# Fitting a minibinder to a lipocalin-like protein

One tyrosine of the target meets both the second and third helices of the starting binder. The target is a lipocalin-like domain-containing protein from Acidobacteriota, possibly just one domain of it, and the binder has 67 residues. Nothing here has been tested at the bench: structures and binding effects alike are a model's predictions.

Target: MKRFAALVLSLTATAFAATTPVAGSWKIYGDVNGYPVNESCTFSIDKDNKITGTCSLSNKSYDVTGTLEDTKLTFKHGGEYEGQALILTWVGTMAEDGSLAGTIDVQPLGYPGTFTAKKAEEDKPKADDKPAAAQ

Starting binder: SFAESYAKEIRRLADEEEDFDRAQELLDEFRERAAEGDDENEQEYFFMYLFLLHRIKQKAEERRKSQ

A model of the two together, with the target as the first chain:
């Protein structure tokens, strides 16, 4: 009865399901302070909803860690310039069509950004569940 | 390199001349030119942009506090 512990136990039935599998390749289209930042990421996710993988921008790759909570993905990777480290933290919400949208935070600088993301290749031209004119 | 030339001049404007408006104008120009190029150096340019932006704002704030 203390601290809601009893409440949590009844429903931790493995919130594994996002509407689209998180594992796989993603194309990310971001903007930080007016600077476009487009990344390609490959995610893996384990049974505890912990995300690992890599993101690349141009020809550089960075290790990613993160978590999935319901439809909310939080993932981050580092960056470095002249010996100074940065951390980009991405917080996105998965829509019913499996796309992501959300925010970017750049630590320690504090400049906010926004992004959208979609699964690369495999989520598309399936046309099974989306006959709308996409293209 | 093209990016190193911008970085050097932006730092000189911000650090030595304390001309933060011009430093920012050059940084905006760098952003536009970097976005026109190939994707080969996109991540280097992005992180450089963020650090230069931060440098300009820090120096401007330091000068305001010393005034």
């Amino acid at each position: 009865m203390k601290r809601f512990a009893a409440l949590v136990l009844s429903l931790t039935a493995t919130a594994f399901a996002a509407t689209t599998p998180v594992a796989g390749s993603w194309k990310i289209y971001g903007d930080v302070n007016g600077y476009p930042v487009n990344e390609s990421c490959t995610f893996s996710i384990d049974k505890d909803n912990k995300i690992t993988g890599t993101c690349s921008l141009s020809n550089k790759s960075y290790d990613v860690t993160g978590t999935l909570e319901d439809t909310k993905l939080t993932f981050k990777h580092g960056g470095e310039y002249e010996g100074q480290a940065l951390i980009l933290t991405w917080v996105g919400t998965m829509a019913e069509d499996g796309s992501l949208a959300g925010t970017i935070d750049v630590q320690p600088l504090g400049y906010p950004g926004t992004f959208t993301a979609k699964k690369a290749e495999e989520d598309k031209p399936k046309a099974d569940d989306k006959p709308a004119a996409a293209q | 390199s093209f990016a190193e030339s911008y970085a050097k001049e932006i730092r000189r404007l911000a650090d030595e001349e304390e001309d933060f408006d011009r430093a920012q104008e050059l940084l905006d120009e760098f952003r536009e030119r970097a976005a026109e190029g190939d994707d080969e150096n996109e991540q280097e340019y992005f992180f450089m942009y963020l650090f230069l932006l931060h440098r300009i704002k820090q120096k401007a704030e330091e000068r305001r506090k010393s005034q």

Each variant mutates the binder and is compared with the working design, the best so far.

## The face around target Asn33 and Tyr35

Problem: Binder Tyr49 hydrogen-bonds to target Asn33 and rests on Tyr35, while binder Leu53 touches target Asn33 and Tyr111. What do Y49K and L53K do?

Solution: They are predicted to impair binding severely, leaving no reliable pose. Lysines probably substitute poorly for these uncharged packing surfaces.

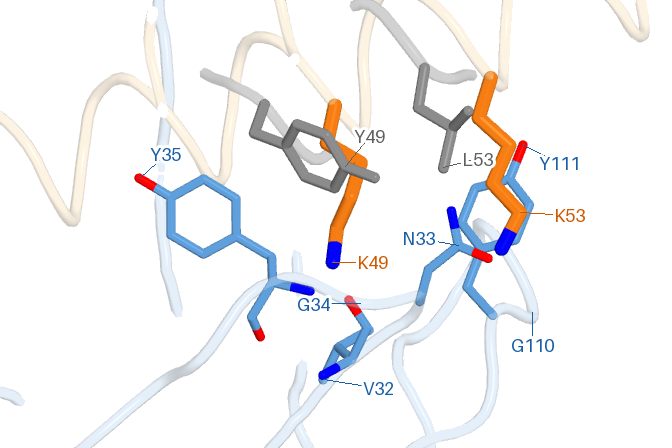
Y49K and L53K overlaid on the working design's pose near target Asn33, Tyr35 and Tyr111, with old side chains gray, new ones orange and target residues blue. Only one of the repeated predictions is pictured each time, with dashes for its possible hydrogen bonds; the text counts only contacts that most of the models share.

Problem: Binder Ala34 touches target Tyr35, and binder Phe46 lies among target Val32, Tyr35, Val37, Leu57 and Leu88. How do A34E and F46Y fare?

Solution: The pair is predicted to impair binding. Glu34 finds no stable partner, and Tyr46 loses target Val32. Added polarity may suit this greasy patch badly.

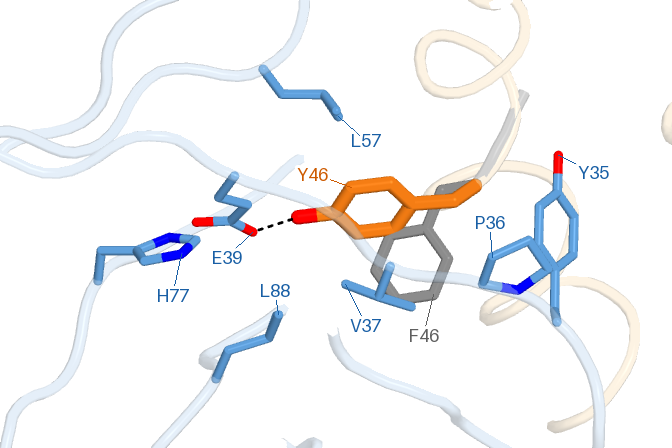
F46Y beside target Tyr35, Val37, Leu57 and Leu88.

Problem: Y49F removes the hydroxyl near target Asn33, and L50Y enlarges a leucine touching target Val106. What follows?

Solution: The model expects impaired binding. Phe49 loses the Asn33 hydrogen bonds. Tyr50 reaches more hydrophobic surface and bonds to the Val106 backbone, but binder Gln43 loses target Tyr62, so the bulk may displace the helix.

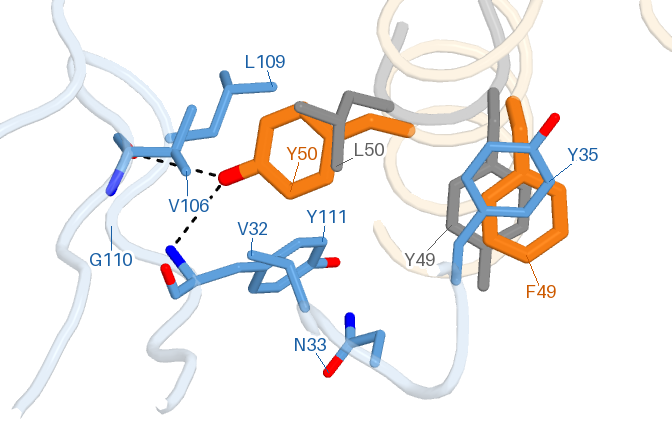
L50Y and Y49F near target Asn33, Tyr35 and Val106.

Problem: Binder Arg31 bonds to the target Asn33 backbone and touches Tyr35; the backbone of binder Glu40 bonds to target Ser58. What about R31K with E40V?

Solution: Predicted binding is greatly impaired, and no dependable pose emerges. Lysine may miss arginine's hydrogen bond, or valine may disturb the start of the third helix.

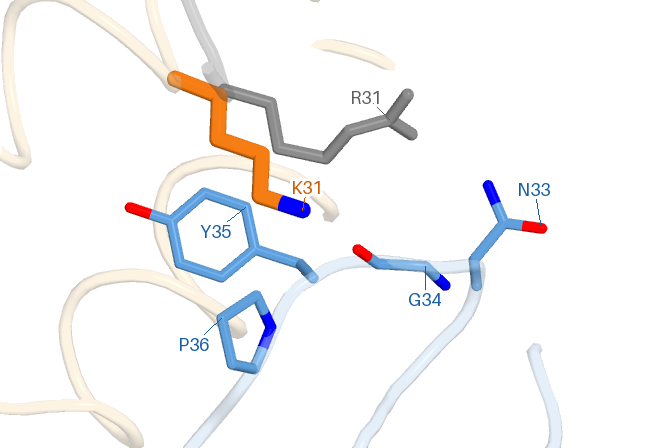
R31K overlaid on the working design's pose near target Asn33 and Tyr35.

## Along the third helix

Problem: Binder Gln43 touches target Leu57 and Lys60 and bonds to Tyr62; binder His54 touches target Leu109 and bonds to Tyr111. Do Q43E and H54F matter?

Solution: Predicted binding is essentially unchanged. Glu43 keeps the same partners, as does Phe54, which bonds to Tyr111 through its backbone. Similar shapes seem to serve equally.

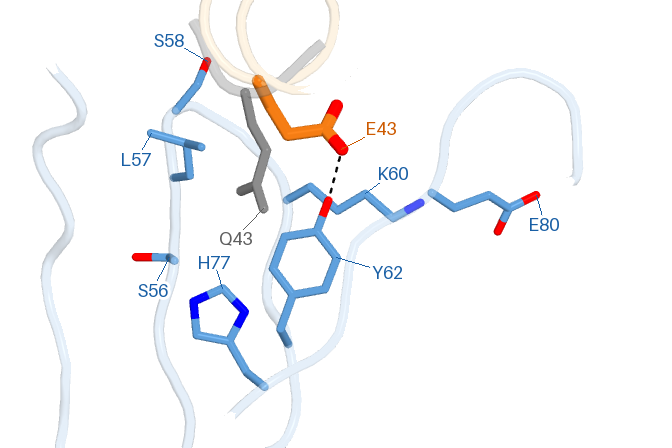
Q43E beside target Leu57, Lys60 and Tyr62.

Problem: Binder Tyr45 only grazes target Tyr35. What happens when Y45V accompanies H54F, beside target Leu109 and Tyr111?

Solution: The prediction holds level. Val45 also grazes Tyr35, and Phe54 retains only Leu109. Neither original side chain appears essential.

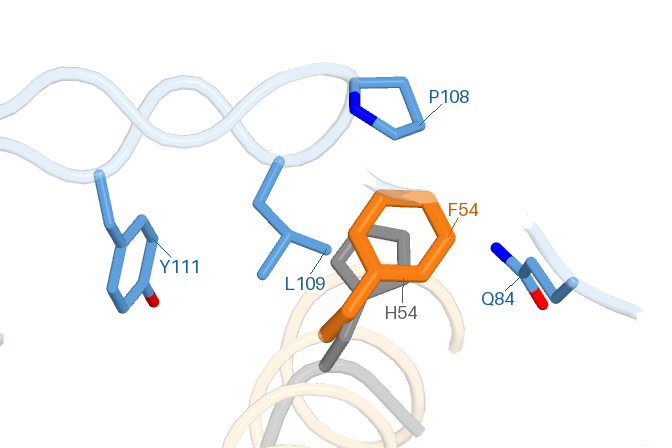
H54F near target Leu109 and Tyr111.

Problem: Y45M and Y49E replace the binder tyrosines near target Tyr35, the latter also bonded to Asn33. What is the effect?

Solution: This variant is predicted to impair binding. Met45 makes no lasting contact, and both Glu49 and binder Arg31 lose their bonds to target Asn33. A carboxylate probably replaces the ring at 49 poorly.

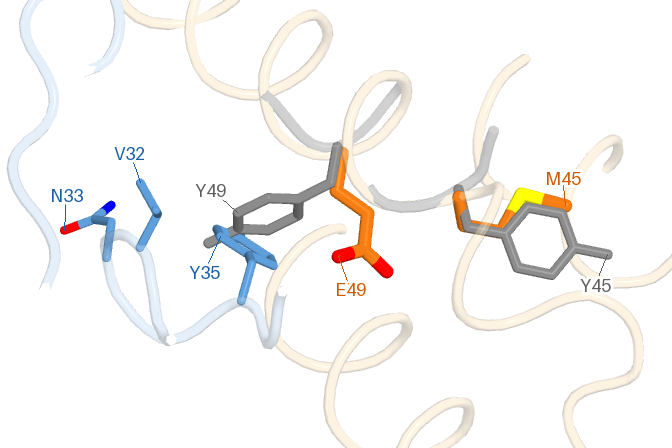
Y49E and Y45M near target Asn33 and Tyr35.

Problem: Binder Glu42 rests on target Leu57, and binder Tyr45 skims target Tyr35. What do E42Q and Y45R bring?

Solution: They are predicted to improve binding, and both enter the working design. The Gln42 backbone bonds to target Ser58, while Arg45 remains peripheral. Making this acidic stretch of the binder less negative may help, though neither mutation is tested alone.

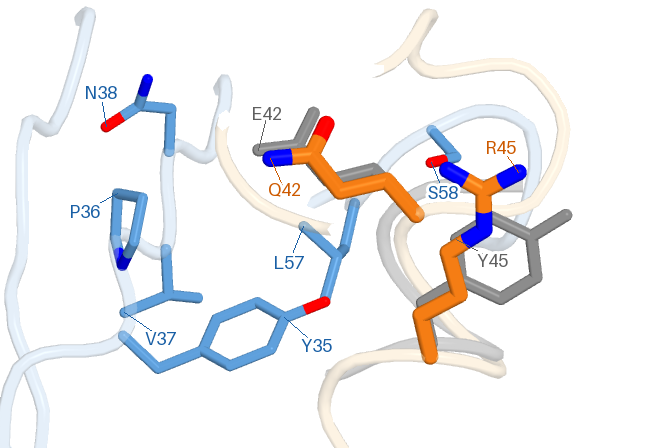
E42Q and Y45R near target Tyr35, Leu57 and Ser58.

Problem: Binder Tyr49 still bonds to target Asn33, and binder Lys57 lies against target Tyr111. How does Y49F fare with K57Q?

Solution: Predicted binding improves, so both are kept. Phe49 packs against Asn33 and Tyr35 without hydrogen bonds, and Gln57 gains one to Tyr111. The ring at 49 apparently matters more than its hydroxyl, and the earlier Y49F setback may have come from L50Y.

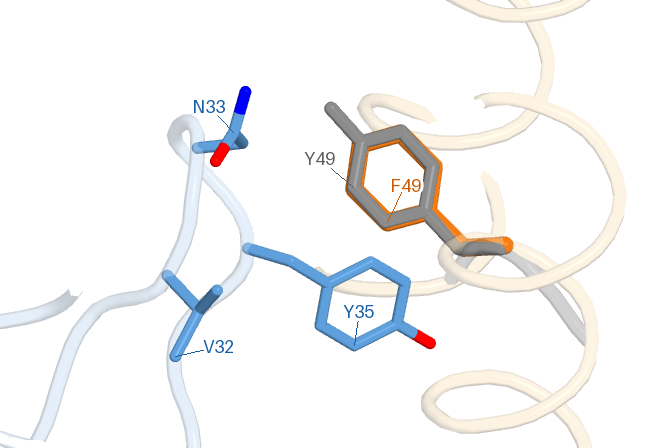
Y49F beside target Val32, Asn33 and Tyr35.

## The rim and the aromatic contacts

Problem: Binder Arg31 bonds to target Asn33 and touches Gly34 and Tyr35; binder Asn41 brushes target Ser58. What comes of R31K with N41Y?

Solution: Impaired binding is predicted. Tyr41 has no steady partner, and Lys31 keeps the packing but drops the hydrogen bond. Both R31K variants suggest that arginine's longer, branched tip is useful.

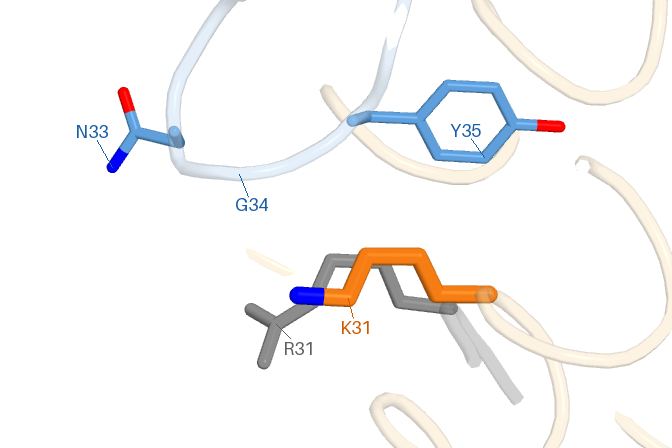
R31K beside target Asn33, Gly34 and Tyr35.

Problem: Binder Glu44 now touches target Tyr81, and binder Phe49 covers target Asn33 and Tyr35. What do E44Y and F49M do?

Solution: Together they impair predicted binding. Tyr44 leaves Tyr81 and merely skims target Ser58, while Met49 loses Asn33. A flexible chain may cover this spot less well than a flat ring.

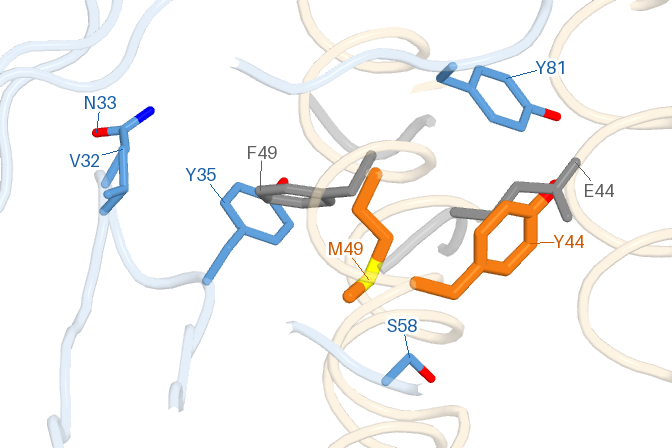
F49M and E44Y near target Asn33, Tyr35, Ser58 and Tyr81.

Problem: Binder Phe51 sits among target Tyr81, Gln84, Leu86 and Leu109, and binder Gln57 bonds to target Tyr111. What about F51Y with Q57F?

Solution: The model predicts sharply impaired binding. Tyr51 loses both leucines, and Phe57 lets go of Tyr111. Plausibly, the hydroxyl is unwelcome by the leucines and the lost hydrogen bond adds to the cost.

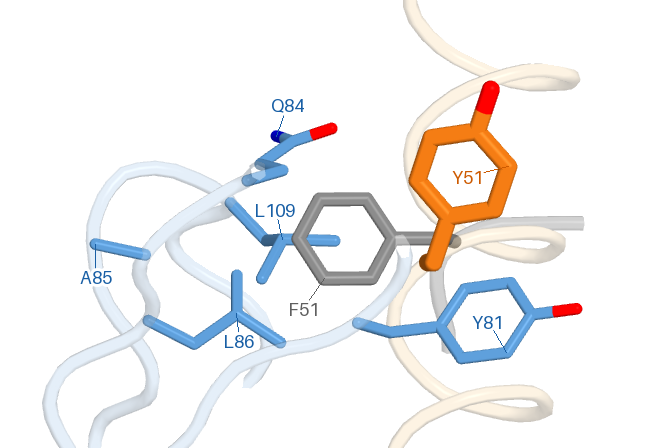
F51Y near target Tyr81, Gln84, Leu86 and Leu109.

Problem: Binder Asn41 brushes target Ser58, while binder His54 contacts target Leu109 and Tyr111. How do N41E and H54Y perform?

Solution: They are predicted to improve binding and join the working design. Glu41 makes no steady contact and Tyr54 keeps histidine's partners, so local contacts explain little. Binder Gln42 and Gln43 form new hydrogen bonds with target Tyr35 and Pro36 respectively, perhaps reflecting a better seated helix.

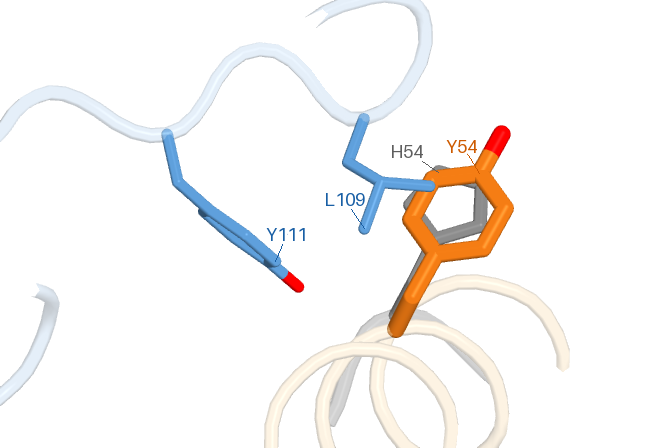
H54Y beside target Leu109 and Tyr111.

## Around target Tyr35 and the hydrophobic patch

Problem: Binder Phe30 and Arg45 each only graze target Tyr35. What follows from F30A and R45Y?

Solution: Binding is predicted to be badly impaired, with no trustworthy pose. Such faint contacts cannot explain this. Phe30 may support the binder's own fold, and R45Y also reverses part of an earlier gain.

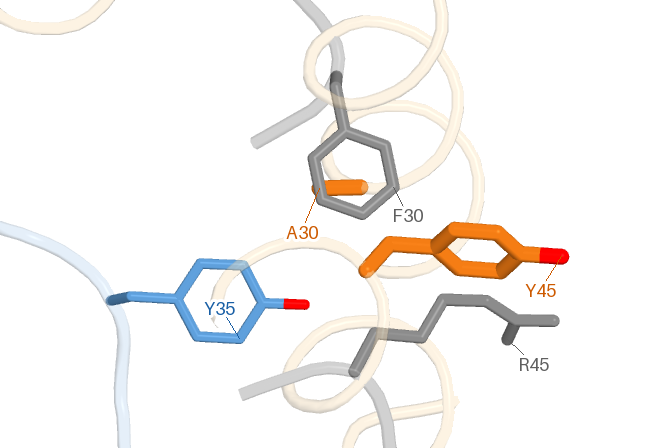
F30A and R45Y overlaid on the working design's pose near target Tyr35.

Problem: F30W enlarges the ring skimming target Tyr35, and F49L replaces the ring on target Asn33 and Tyr35. What results?

Solution: Predicted binding is heavily impaired. Trp30 has no stable target contact, Leu49 loses Asn33, and binder Ala34 slips off Tyr35. Either mutation could upset how the helices enclose that tyrosine.

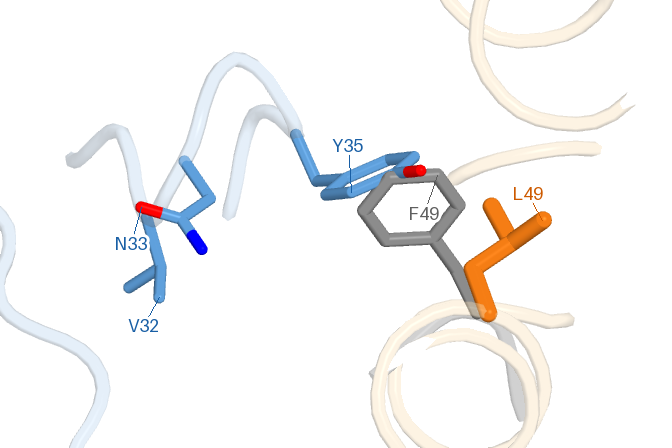
F49L near target Val32, Asn33 and Tyr35.

Problem: F49S shrinks the side chain on target Asn33 and Tyr35, while Q57K restores lysine beside target Tyr111. What is expected?

Solution: Severely impaired binding is predicted, without a credible pose. The starting design accommodates Lys57, so serine's lack of packing surface is the likelier cause.

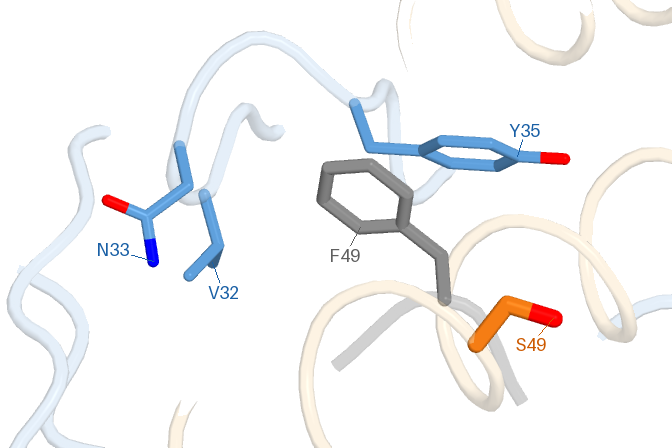
F49S overlaid on the working design's pose near target Asn33 and Tyr35.

Problem: Binder Phe49 meets target Asn33 and Tyr35, and binder Phe51 meets target Tyr81, Gln84, Leu86 and Leu109. How do F49L and F51V compare?

Solution: They are predicted to impair binding greatly. Leu49 again loses Asn33, and Val51 falls short of Leu109. Hydrophobicity seems insufficient without a ring's reach.

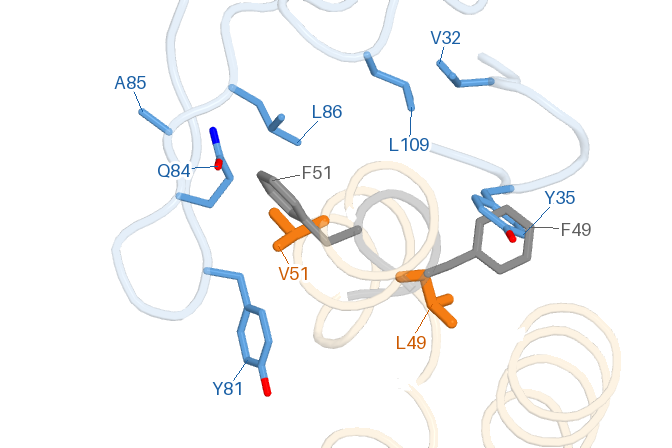
F51V and F49L near target Tyr35, Tyr81, Leu86 and Leu109.

Problem: Binder Phe46 touches target Val32, Tyr35, Val37 and Leu57; binder Phe47 touches target Leu57, Tyr62, Gly79, Leu86 and Leu88. What do F46W and F47E do?

Solution: The predicted impairment is large. Trp46 trades Val32 for Leu88. Glu47 bonds to Tyr62 and the target Glu80 backbone but abandons the leucines, and those bonds probably cannot repay the lost hydrophobic packing.

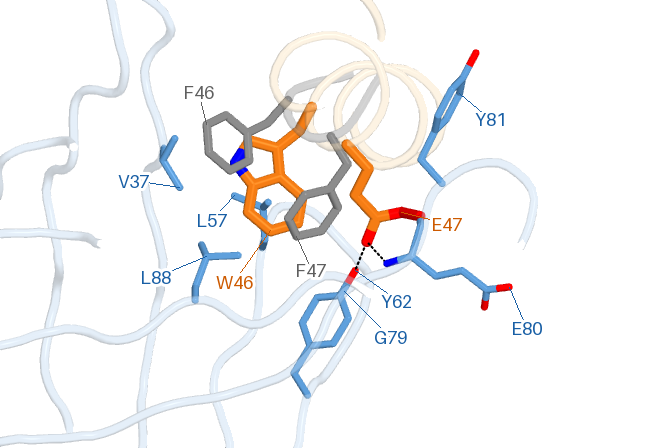
F47E and F46W near target Val37, Leu57, Tyr62, Glu80 and Leu88.

Problem: Binder Glu44 now skims target Ser58, and binder Arg45 skims target Tyr35. What about E44R with R45V?

Solution: This pair is predicted to impair binding strongly. Both positions remain peripheral, although binder Phe49 loses target Asn33. The contacts offer little explanation; altered charge or helix stability may contribute.

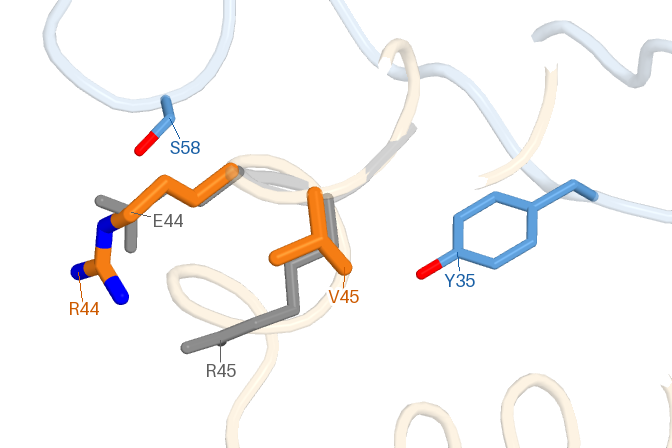
E44R and R45V near target Tyr35 and Ser58.

## What this target wants

The best design carries N41E, E42Q, Y45R, Y49F, H54Y and K57Q. It is predicted to bind far better than the start, with a confidently modelled interface.

Final binder: SFAESYAKEIRRLADEEEDFDRAQELLDEFRERAAEGDDEEQQERFFMFLFLLYRIQQKAEERRKSQ

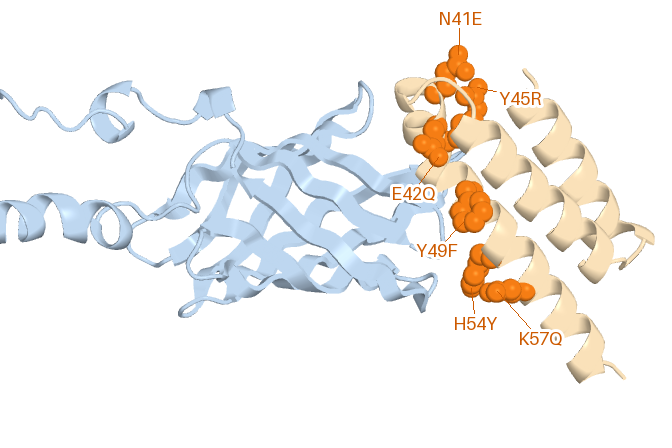
The final complex, with the target pale blue, the binder pale orange and side chains that differ from the start as orange spheres.

The predictions favor a hydrophobic third helix, with phenylalanines at binder positions 46, 47 and 51 against the target's valines, leucines and tyrosines, and a modest leucine at 50. Position 49 suits an aromatic ring over target Asn33 and Tyr35.

Around this core, they favor binder Arg31 bonding to the target Asn33 backbone, glutamines at 42 and 43 along the strand bearing target Tyr35, and Leu53, a ring at 54 and Gln57 against target Tyr111. Binder Arg11 keeps its salt bridge to target Glu82, though no variant probes it.

They argue against charges in the core, extra hydroxyls at 46 or 51, and shrinking the core rings. Binder Phe30, Glu44 and Arg45 also deserve caution despite their faint contacts. Because mutations come in pairs, each preference for a single position remains an inference.